Interviewer: The target is an ESAT-6-like protein from Nocardia: MVPEEIRAVGQFVADIARQLRSGLNSASSDVAALLADGWRGDASNEFFGGWTELRDGGVKILQALDVMTERLGVQANSYQATDDSTSQQFPSLNLHL

The starting nanobody, numbered sequentially along its chain, is: QVQLVESGGGMVQPGGSLRLSCAASGFVLIVFDMSWVRRAPGKGPEWVSTINASNGTTNYADSVKGRFTISRDNAKNTLYLQMNSLKPEDTALYYCAALDIDGRPVHWGQGTQVTVSS

Folding the sequences together gives this model.
Amino acid sequence: MVPEEIRAVGQFVADIARQLRSGLNSASSDVAALLADGWRGDASNEFFGGWTELRDGGVKILQALDVMTERLGVQANSYQATDDSTSQQFPSLNLHL
Amino acid sequence: QVQLVESGGGMVQPGGSLRLSCAASGFVLIVFDMSWVRRAPGKGPEWVSTINASNGTTNYADSVKGRFTISRDNAKNTLYLQMNSLKPEDTALYYCAALDIDGRPVHWGQGTQVTVSS
């Protein structure tokens, strides 16, 4: 049984992880559109490299937050598919990788 | 306008090969983890393969390991699936999908039909 105060911290960490996921997903869409605009050359290559490092670092932070959330007795957000139309077409397949 | 268009499907005999293509427009596909998913007649969707955005690491469903190869051509903004040693069980409508960081599809096309029969 996990004390109430520890669950409250776990929920706070889960909320932070949700916000970081949303930010990374939004940024991914913006970066993908920006690079599709024909921006080419050394500056765009350096930008893509930096973006890749940021994305990889963000994913590692999310993985650590998920572990922390679960150790605090709260279900991590990475497996909660709140359905939109996407989940109805591809139910849970992506959760196995 | 964001779009994924699959092509390269067709009819092939068991043991044959096909190469599927998935052309992306309106976004650069290397920013996303990219997957192939298939839907066989009367069945739900089945994950086939994924290529990781950052390091290009590839993963495959057990049913296709050693026979299928996922790849991409960044200059053409195109994802590929090389399918060798095809079996009747591989008959399906094949989709490509761009995945968010949680592995949920955020873009996909209408699919390309692969039919394996003698």

Designer: Every structure and outcome here is a computed prediction, not a laboratory measurement.

Interviewer: What comes of editing the binder's CDR3 with Asp100 to Met and Arg104 to Thr?

Designer: The pair is disfavored by the calculation, so the starting design remains the template. Asp100 rests against target Asn25, while Arg104 has no stable partner. With both charges removed, the binder cannot be placed reliably, and neither edit can be blamed alone.

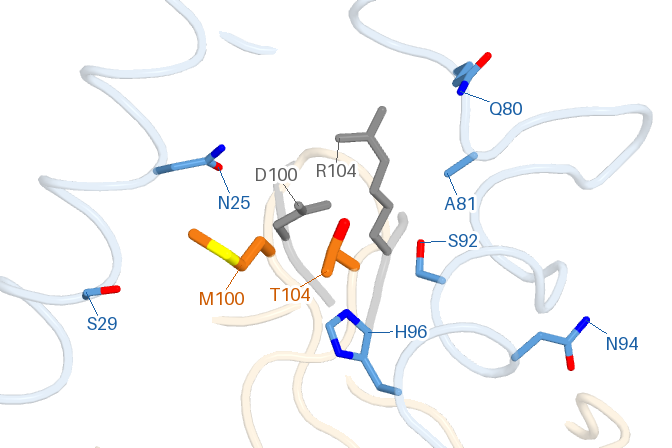
Asp100 to Met and Arg104 to Thr, with old side chains gray, new ones orange and target residues, including Asn25 and Ser29, blue. These views use one predicted model apiece and draw its polar contacts as dashes; the text follows the consensus of the predictions, so the two can differ.

Interviewer: And Leu99 to Glu, in the same loop?

Designer: It is predicted to be tolerated, without improving on the template. The binder shifts, but neither side chain touches the target consistently, which may be why the added charge matters little.

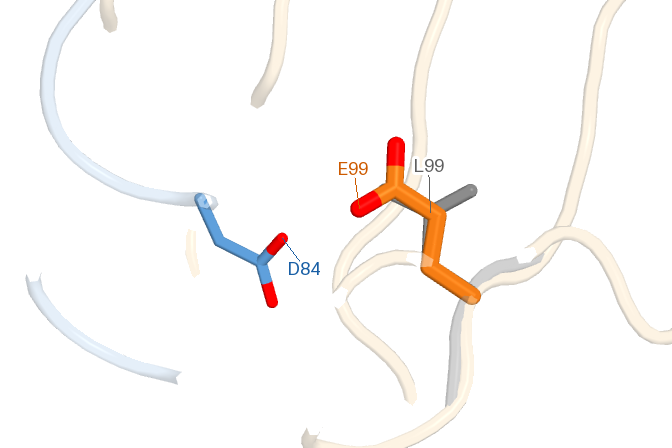
Leu99 to Glu with target Asp84, the old binder overlaid on the new pose.

Interviewer: What about Phe32 to Glu in CDR1?

Designer: The predicted effect is negative. The ring lies against Ser28 and Ala32 on a target helix, and with glutamate no dependable complex emerges. Those small residues probably suit a nonpolar cover better than a charge that needs water.

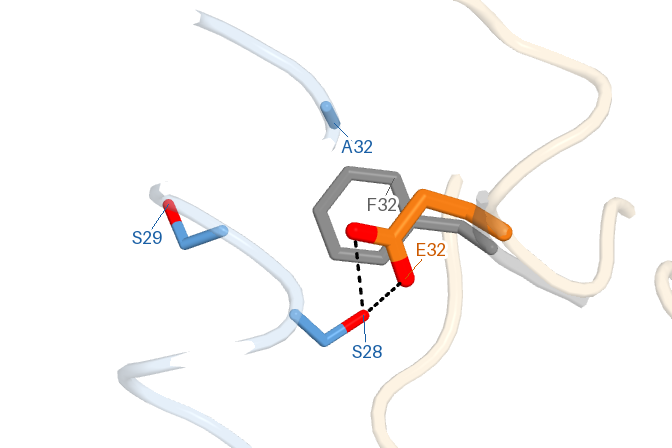
Phe32 to Glu, with target Ser28, Ser29 and Ala32.

Interviewer: How does Gly103 to Ser in CDR3 fare?

Designer: The calculation is indifferent, and glycine stays. It has no lasting contact here, and serine only grazes target Leu97, apparently too little to matter.

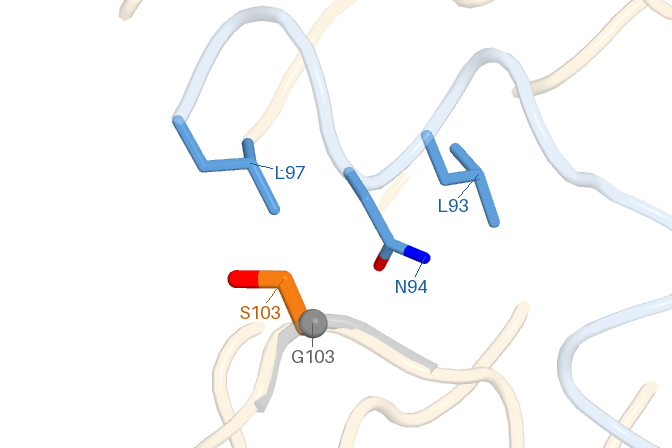
Gly103 to Ser, with target Leu93, Asn94 and Leu97.

Interviewer: What does Ile30 to Lys do in CDR1?

Designer: It brings a predicted gain, and this design becomes the template. Both residues lean on target Phe48. The binder repositions, bringing framework Arg39 and Tyr95 against target Leu97 while Val37 leaves target Phe90. Lysine can offer an aromatic ring both a hydrocarbon stem and a positive charge, which may explain the preference.

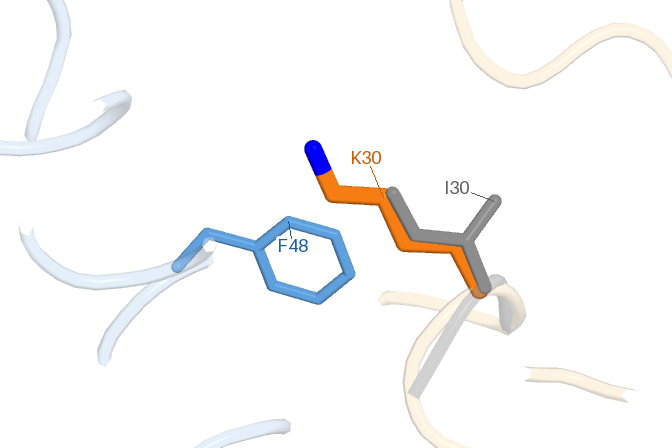
Ile30 to Lys, with target Phe48.

Interviewer: Suppose Lys30 to Leu comes with Gly103 to Asn?

Designer: That design is predicted to be damaging. Leucine still meets target Phe48, and Asn103 reaches target Leu97, where glycine only brushed Phe90 and Pro91. But binder Val28 loses its packing with target Ala32, and Arg39 leaves Leu97. The missing positive charge may contribute, though the two effects cannot be separated.

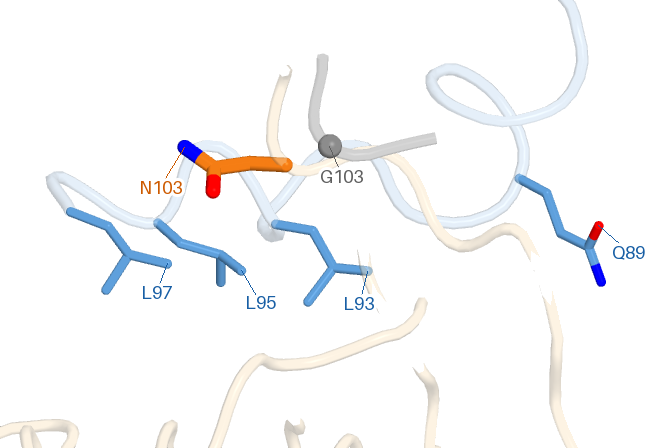
Gly103 to Asn, with target Gln89, Leu93, Leu95 and Leu97.

Interviewer: And Lys30 to Gln alone?

Designer: The calculation disfavors it, so lysine stays. Glutamine keeps the contact with target Phe48, but the binder moves and loses the same Val28 and Arg39 packing, despite new contacts with target Phe90 and Pro91. Since glutamine is long and polar but neutral, this suggests that lysine's charge matters.

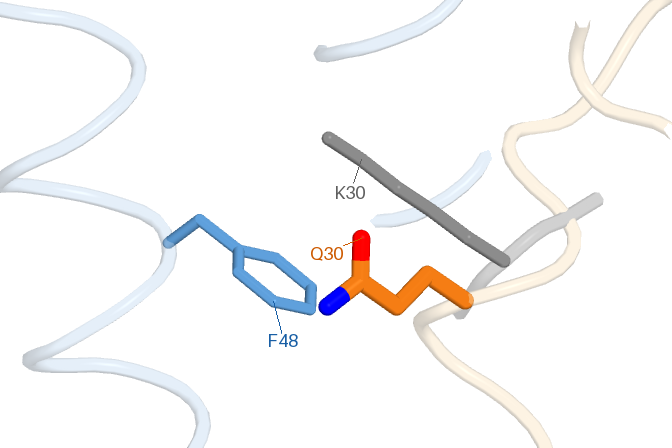
Lys30 to Gln, with target Phe48.

Interviewer: What follows from Val28 to Ala in CDR1 with Val106 to Ile in CDR3?

Designer: The pair is predicted to be advantageous, and both edits join Lys30 in the template. Ala28 keeps the backbone hydrogen bond to target Ala32 and the contact with Leu35, but gives up valine's packing against Ala32 and Ala36. Binder Val31 now meets the target's own Val31, Val37 regains target Phe90, and Arg39 moves to target Leu95 as it and Tyr95 leave Leu97. A smaller side chain may let CDR1 settle differently. Position 106 has no regular contact either way, but an indirect contribution remains possible.

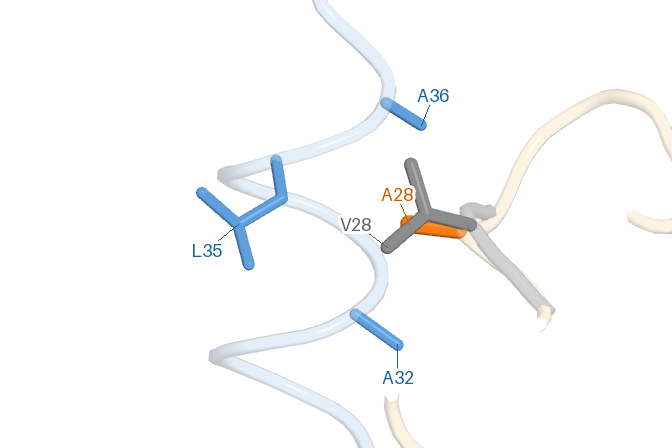
Val28 to Ala, with target Ala32, Leu35 and Ala36.

Interviewer: How about Phe27 to Leu with Ala28 to Asp, both in CDR1?

Designer: The result is a predicted loss. Phe27 sits against target Ala32, whereas leucine only skims Ala32 and Ala36. Asp28 retains the backbone bond and touches target Ala32, Leu35 and Ala36, nonpolar neighbors that offer its charge nothing. Binder Arg39 and Leu99 also lose their partners. Either edit could be responsible.

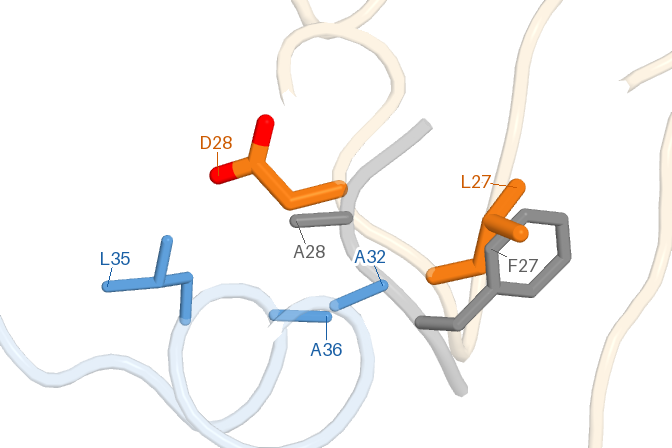
Phe27 to Leu and Ala28 to Asp, with target Ala32, Leu35 and Ala36.

Interviewer: What happens with Val31 to Ala in the binder's CDR1?

Designer: The predicted loss is large. Valine spans target Ser28, Val31 and Ala32, while alanine reaches only Ala32. As the binder shifts, Arg39 leaves target Leu95 and Leu99 leaves target Phe90. Valine's branched side chain seems to fill a space that helps seat the whole binder.

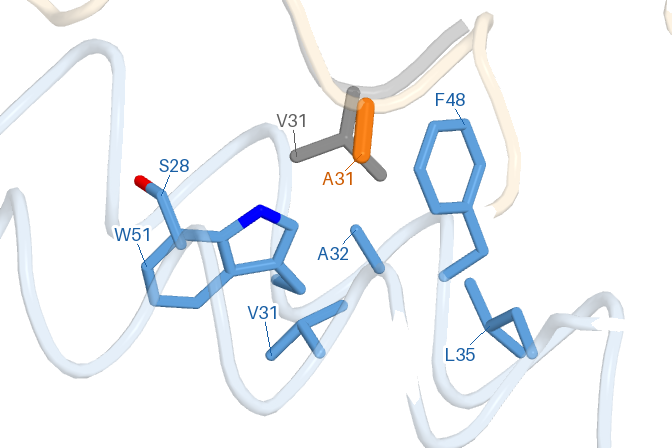
Binder Val31 to Ala, with target Ser28, Val31, Ala32 and Phe48.

Interviewer: And Val31 to Tyr together with Gly103 to Leu?

Designer: This is strongly disfavored by the calculation. The template has valine nestled against the helix and Gly103 just brushing target Gln89, but the new design has no trustworthy placement. Tyrosine may be too bulky for that space, although leucine could also restrict CDR3.

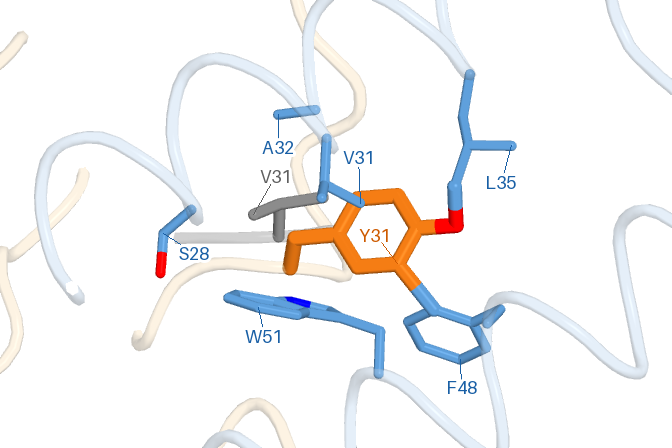
Binder Val31 to Tyr, with target Val31, Leu35, Phe48 and Trp51.

Interviewer: What does Phe27 to Val do?

Designer: Its predicted effect is neutral, and the template is unchanged. Valine maintains the contact with target Ala32, so a ring appears unnecessary. The framework picks up contacts with target Leu93, Leu95 and Leu97, while binder Pro105 loses target Phe90.

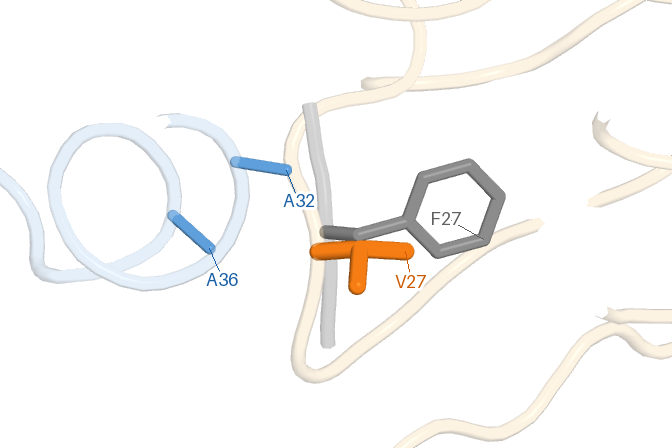
Phe27 to Val, with target Ala32 and Ala36.

Interviewer: And Ser35 to Thr, at the end of CDR1?

Designer: It is predicted to be tolerated, but is not carried forward. Serine's faint contact with target Phe90 disappears, and binder Val37 and Arg39 slip off target Phe90 and Leu95. The contacts don't explain why this costs so little.

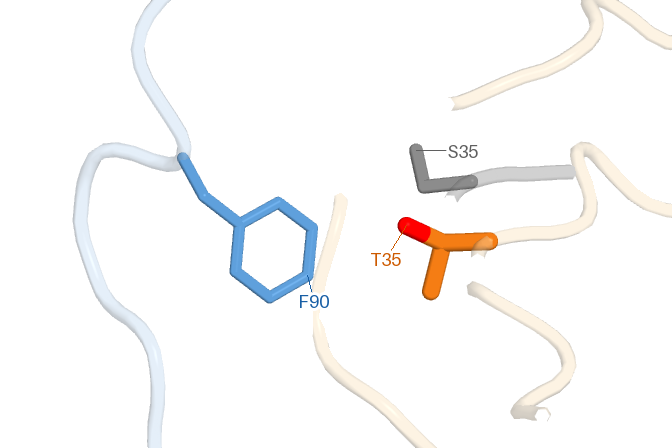
Ser35 to Thr, with target Phe90.

Interviewer: How does binder Val31 to Glu turn out?

Designer: It is predicted to be severely damaging. Valine's fit against target Ser28, Val31 and Ala32 gives way to a complex too uncertain to interpret. Burying a longer, charged side chain in this largely nonpolar spot is probably costly.

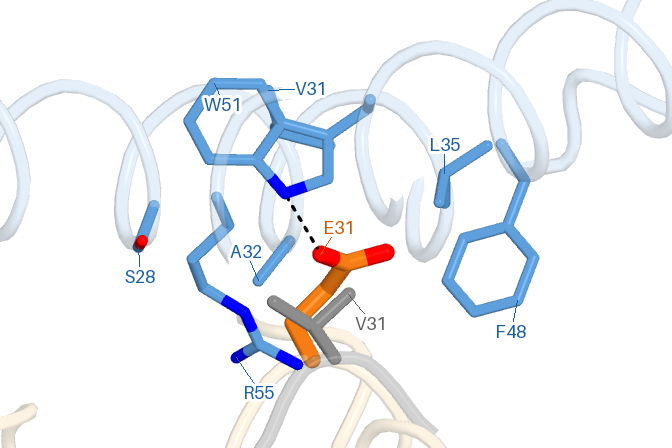
Binder Val31 to Glu, with target Ser28, Val31, Ala32 and Arg55.

Interviewer: What about Phe27 to Met with Phe32 to Leu?

Designer: There is no clear predicted gain or loss, so the template keeps both rings. Methionine still touches target Ala32, and leucine covers Ser28 and Ala32. Nearby, binder Val31 trades target Ser28 for Phe48. Nonpolar coverage seems sufficient at both edited positions.

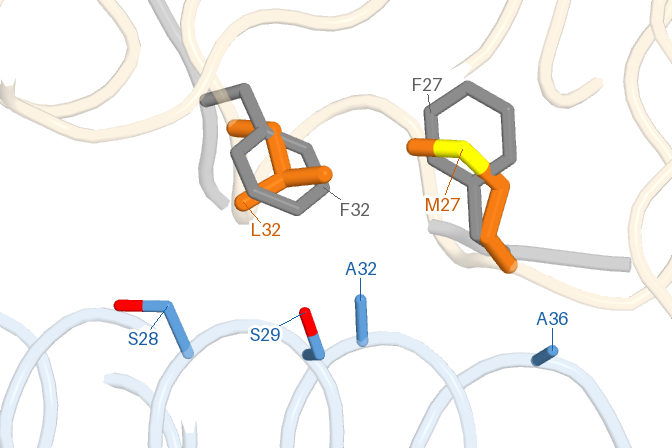
Phe27 to Met and Phe32 to Leu, with target Ser28, Ser29, Ala32 and Ala36.

Interviewer: In CDR3, what comes of Ile101 to Tyr with Arg104 to Val?

Designer: The predicted effect is strongly negative. Ile101 lies against target Arg21, Leu24 and Asn25, with a hydrogen bond from its backbone to Asn25. Tyrosine preserves all but the Arg21 contact and extends to target Arg55 and Val59, while Val104 loses arginine's light touch on target Tyr79. The ring may fit poorly despite its wider reach, or the lost charge may matter.

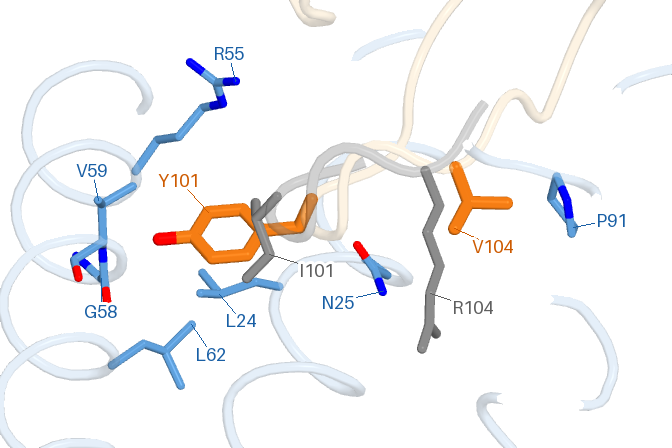
Ile101 to Tyr and Arg104 to Val, with target Leu24, Asn25, Arg55 and Val59.

Interviewer: And Ser54 to Gly in CDR2?

Designer: The calculation puts it about level with the template, which keeps serine. Hydrogen bonds to target Arg55 and Asp56 vanish, leaving a glancing contact with Thr52. Water may replace such bonds at little net cost.

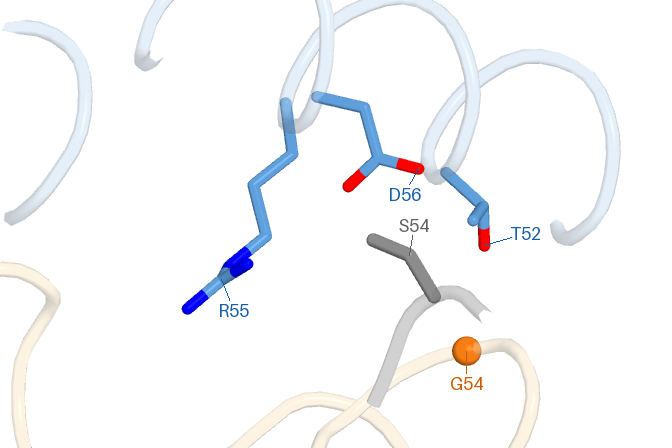
Ser54 to Gly, with target Thr52, Arg55 and Asp56.

Interviewer: What does Asp102 to Phe do in CDR3?

Designer: It gives a predicted loss. Aspartate forms a salt bridge with target Arg21. Phenylalanine lies against Arg21 and Asn25 but cannot pair with the charge, and binder Arg39 and Leu99 lose contacts as the complex adjusts. The added packing apparently fails to compensate.

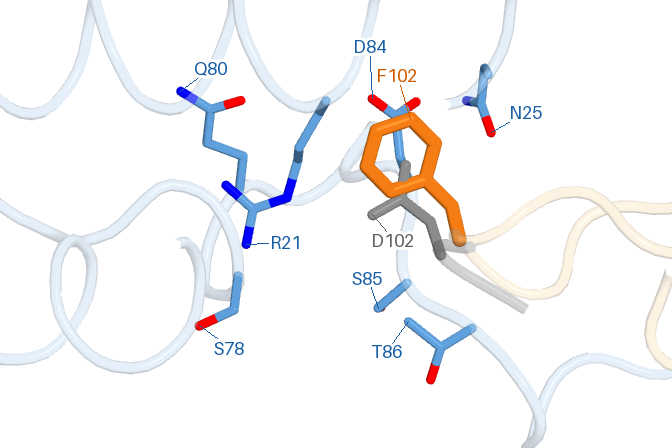
Asp102 to Phe, with target residues including Arg21 and Asn25.

Interviewer: And Lys30 to Asp with Asp100 to Asn?

Designer: The calculation disfavors the pair. Position 30 still meets target Phe48 and position 100 still meets target Asn25. Binder Asp102 gains a hydrogen bond to Asn25, while Arg39 leaves target Leu95. A preference for positive charge at position 30 would fit, but Asn100 may share the blame.

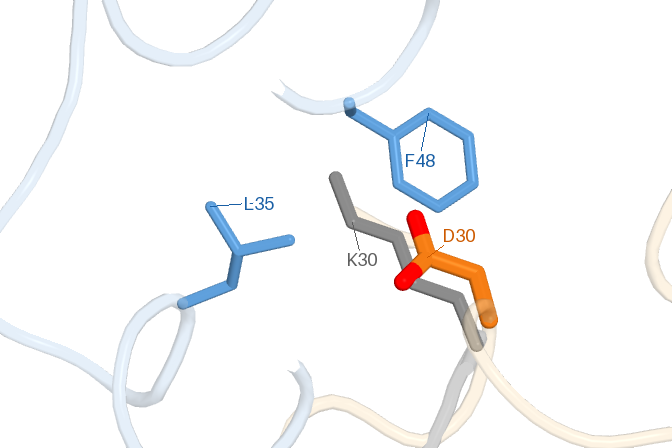
Lys30 to Asp, with target Leu35 and Phe48.

Interviewer: Which design comes out best overall?

Designer: The one carrying Val28 to Ala, Ile30 to Lys and Val106 to Ile. The calculation strongly favors it over the start, with moderate confidence in its interface. Its sequence is: QVQLVESGGGMVQPGGSLRLSCAASGFALKVFDMSWVRRAPGKGPEWVSTINASNGTTNYADSVKGRFTISRDNAKNTLYLQMNSLKPEDTALYYCAALDIDGRPIHWGQGTQVTVSS

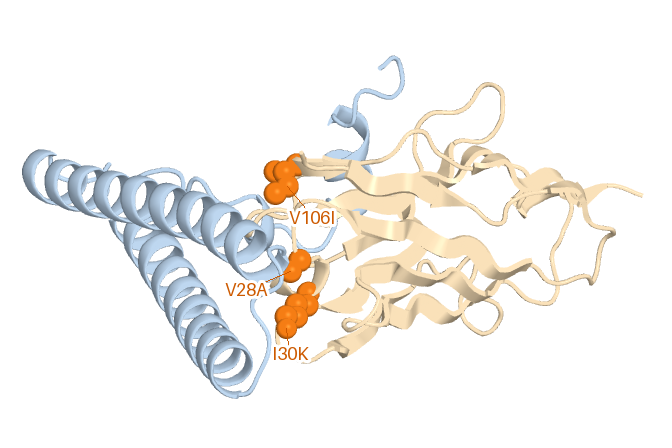
The whole final complex, with the target pale blue, the binder pale orange and side chains that differ from the start as orange spheres.

Interviewer: So what does this target want from a binder?

Designer: The predictions favor a close, mostly nonpolar fit between CDR1 and the target helix from Ser28 to Leu35. Binder position 31 is especially sensitive, with valine preferred over everything else tried. Positions 27 and 32 accept nonpolar side chains with or without a ring. Alanine at 28, favored alongside Ile106, preserves the backbone bond to target Ala32, and lysine is the preferred residue at 30, beside target Phe48.

In CDR3, they favor Asp102 paired with target Arg21, and keeping Asp100 and Ile101 against target Asn25, though the evidence for those two comes from paired edits. Binder Val37, Arg39, Pro45, Trp47, Leu99, Pro105 and Trp108 cover the target stretch from Thr86 to Leu97, but contacts there vary between designs and are less certain. The hydrogen bonds of binder Ser54 appear dispensable.

The predictions argue against acidic residues at binder positions 31 and 32, shrinking Val31 and probably enlarging it, removing the charge at 30, or trading the salt bridge at 102 for nonpolar bulk.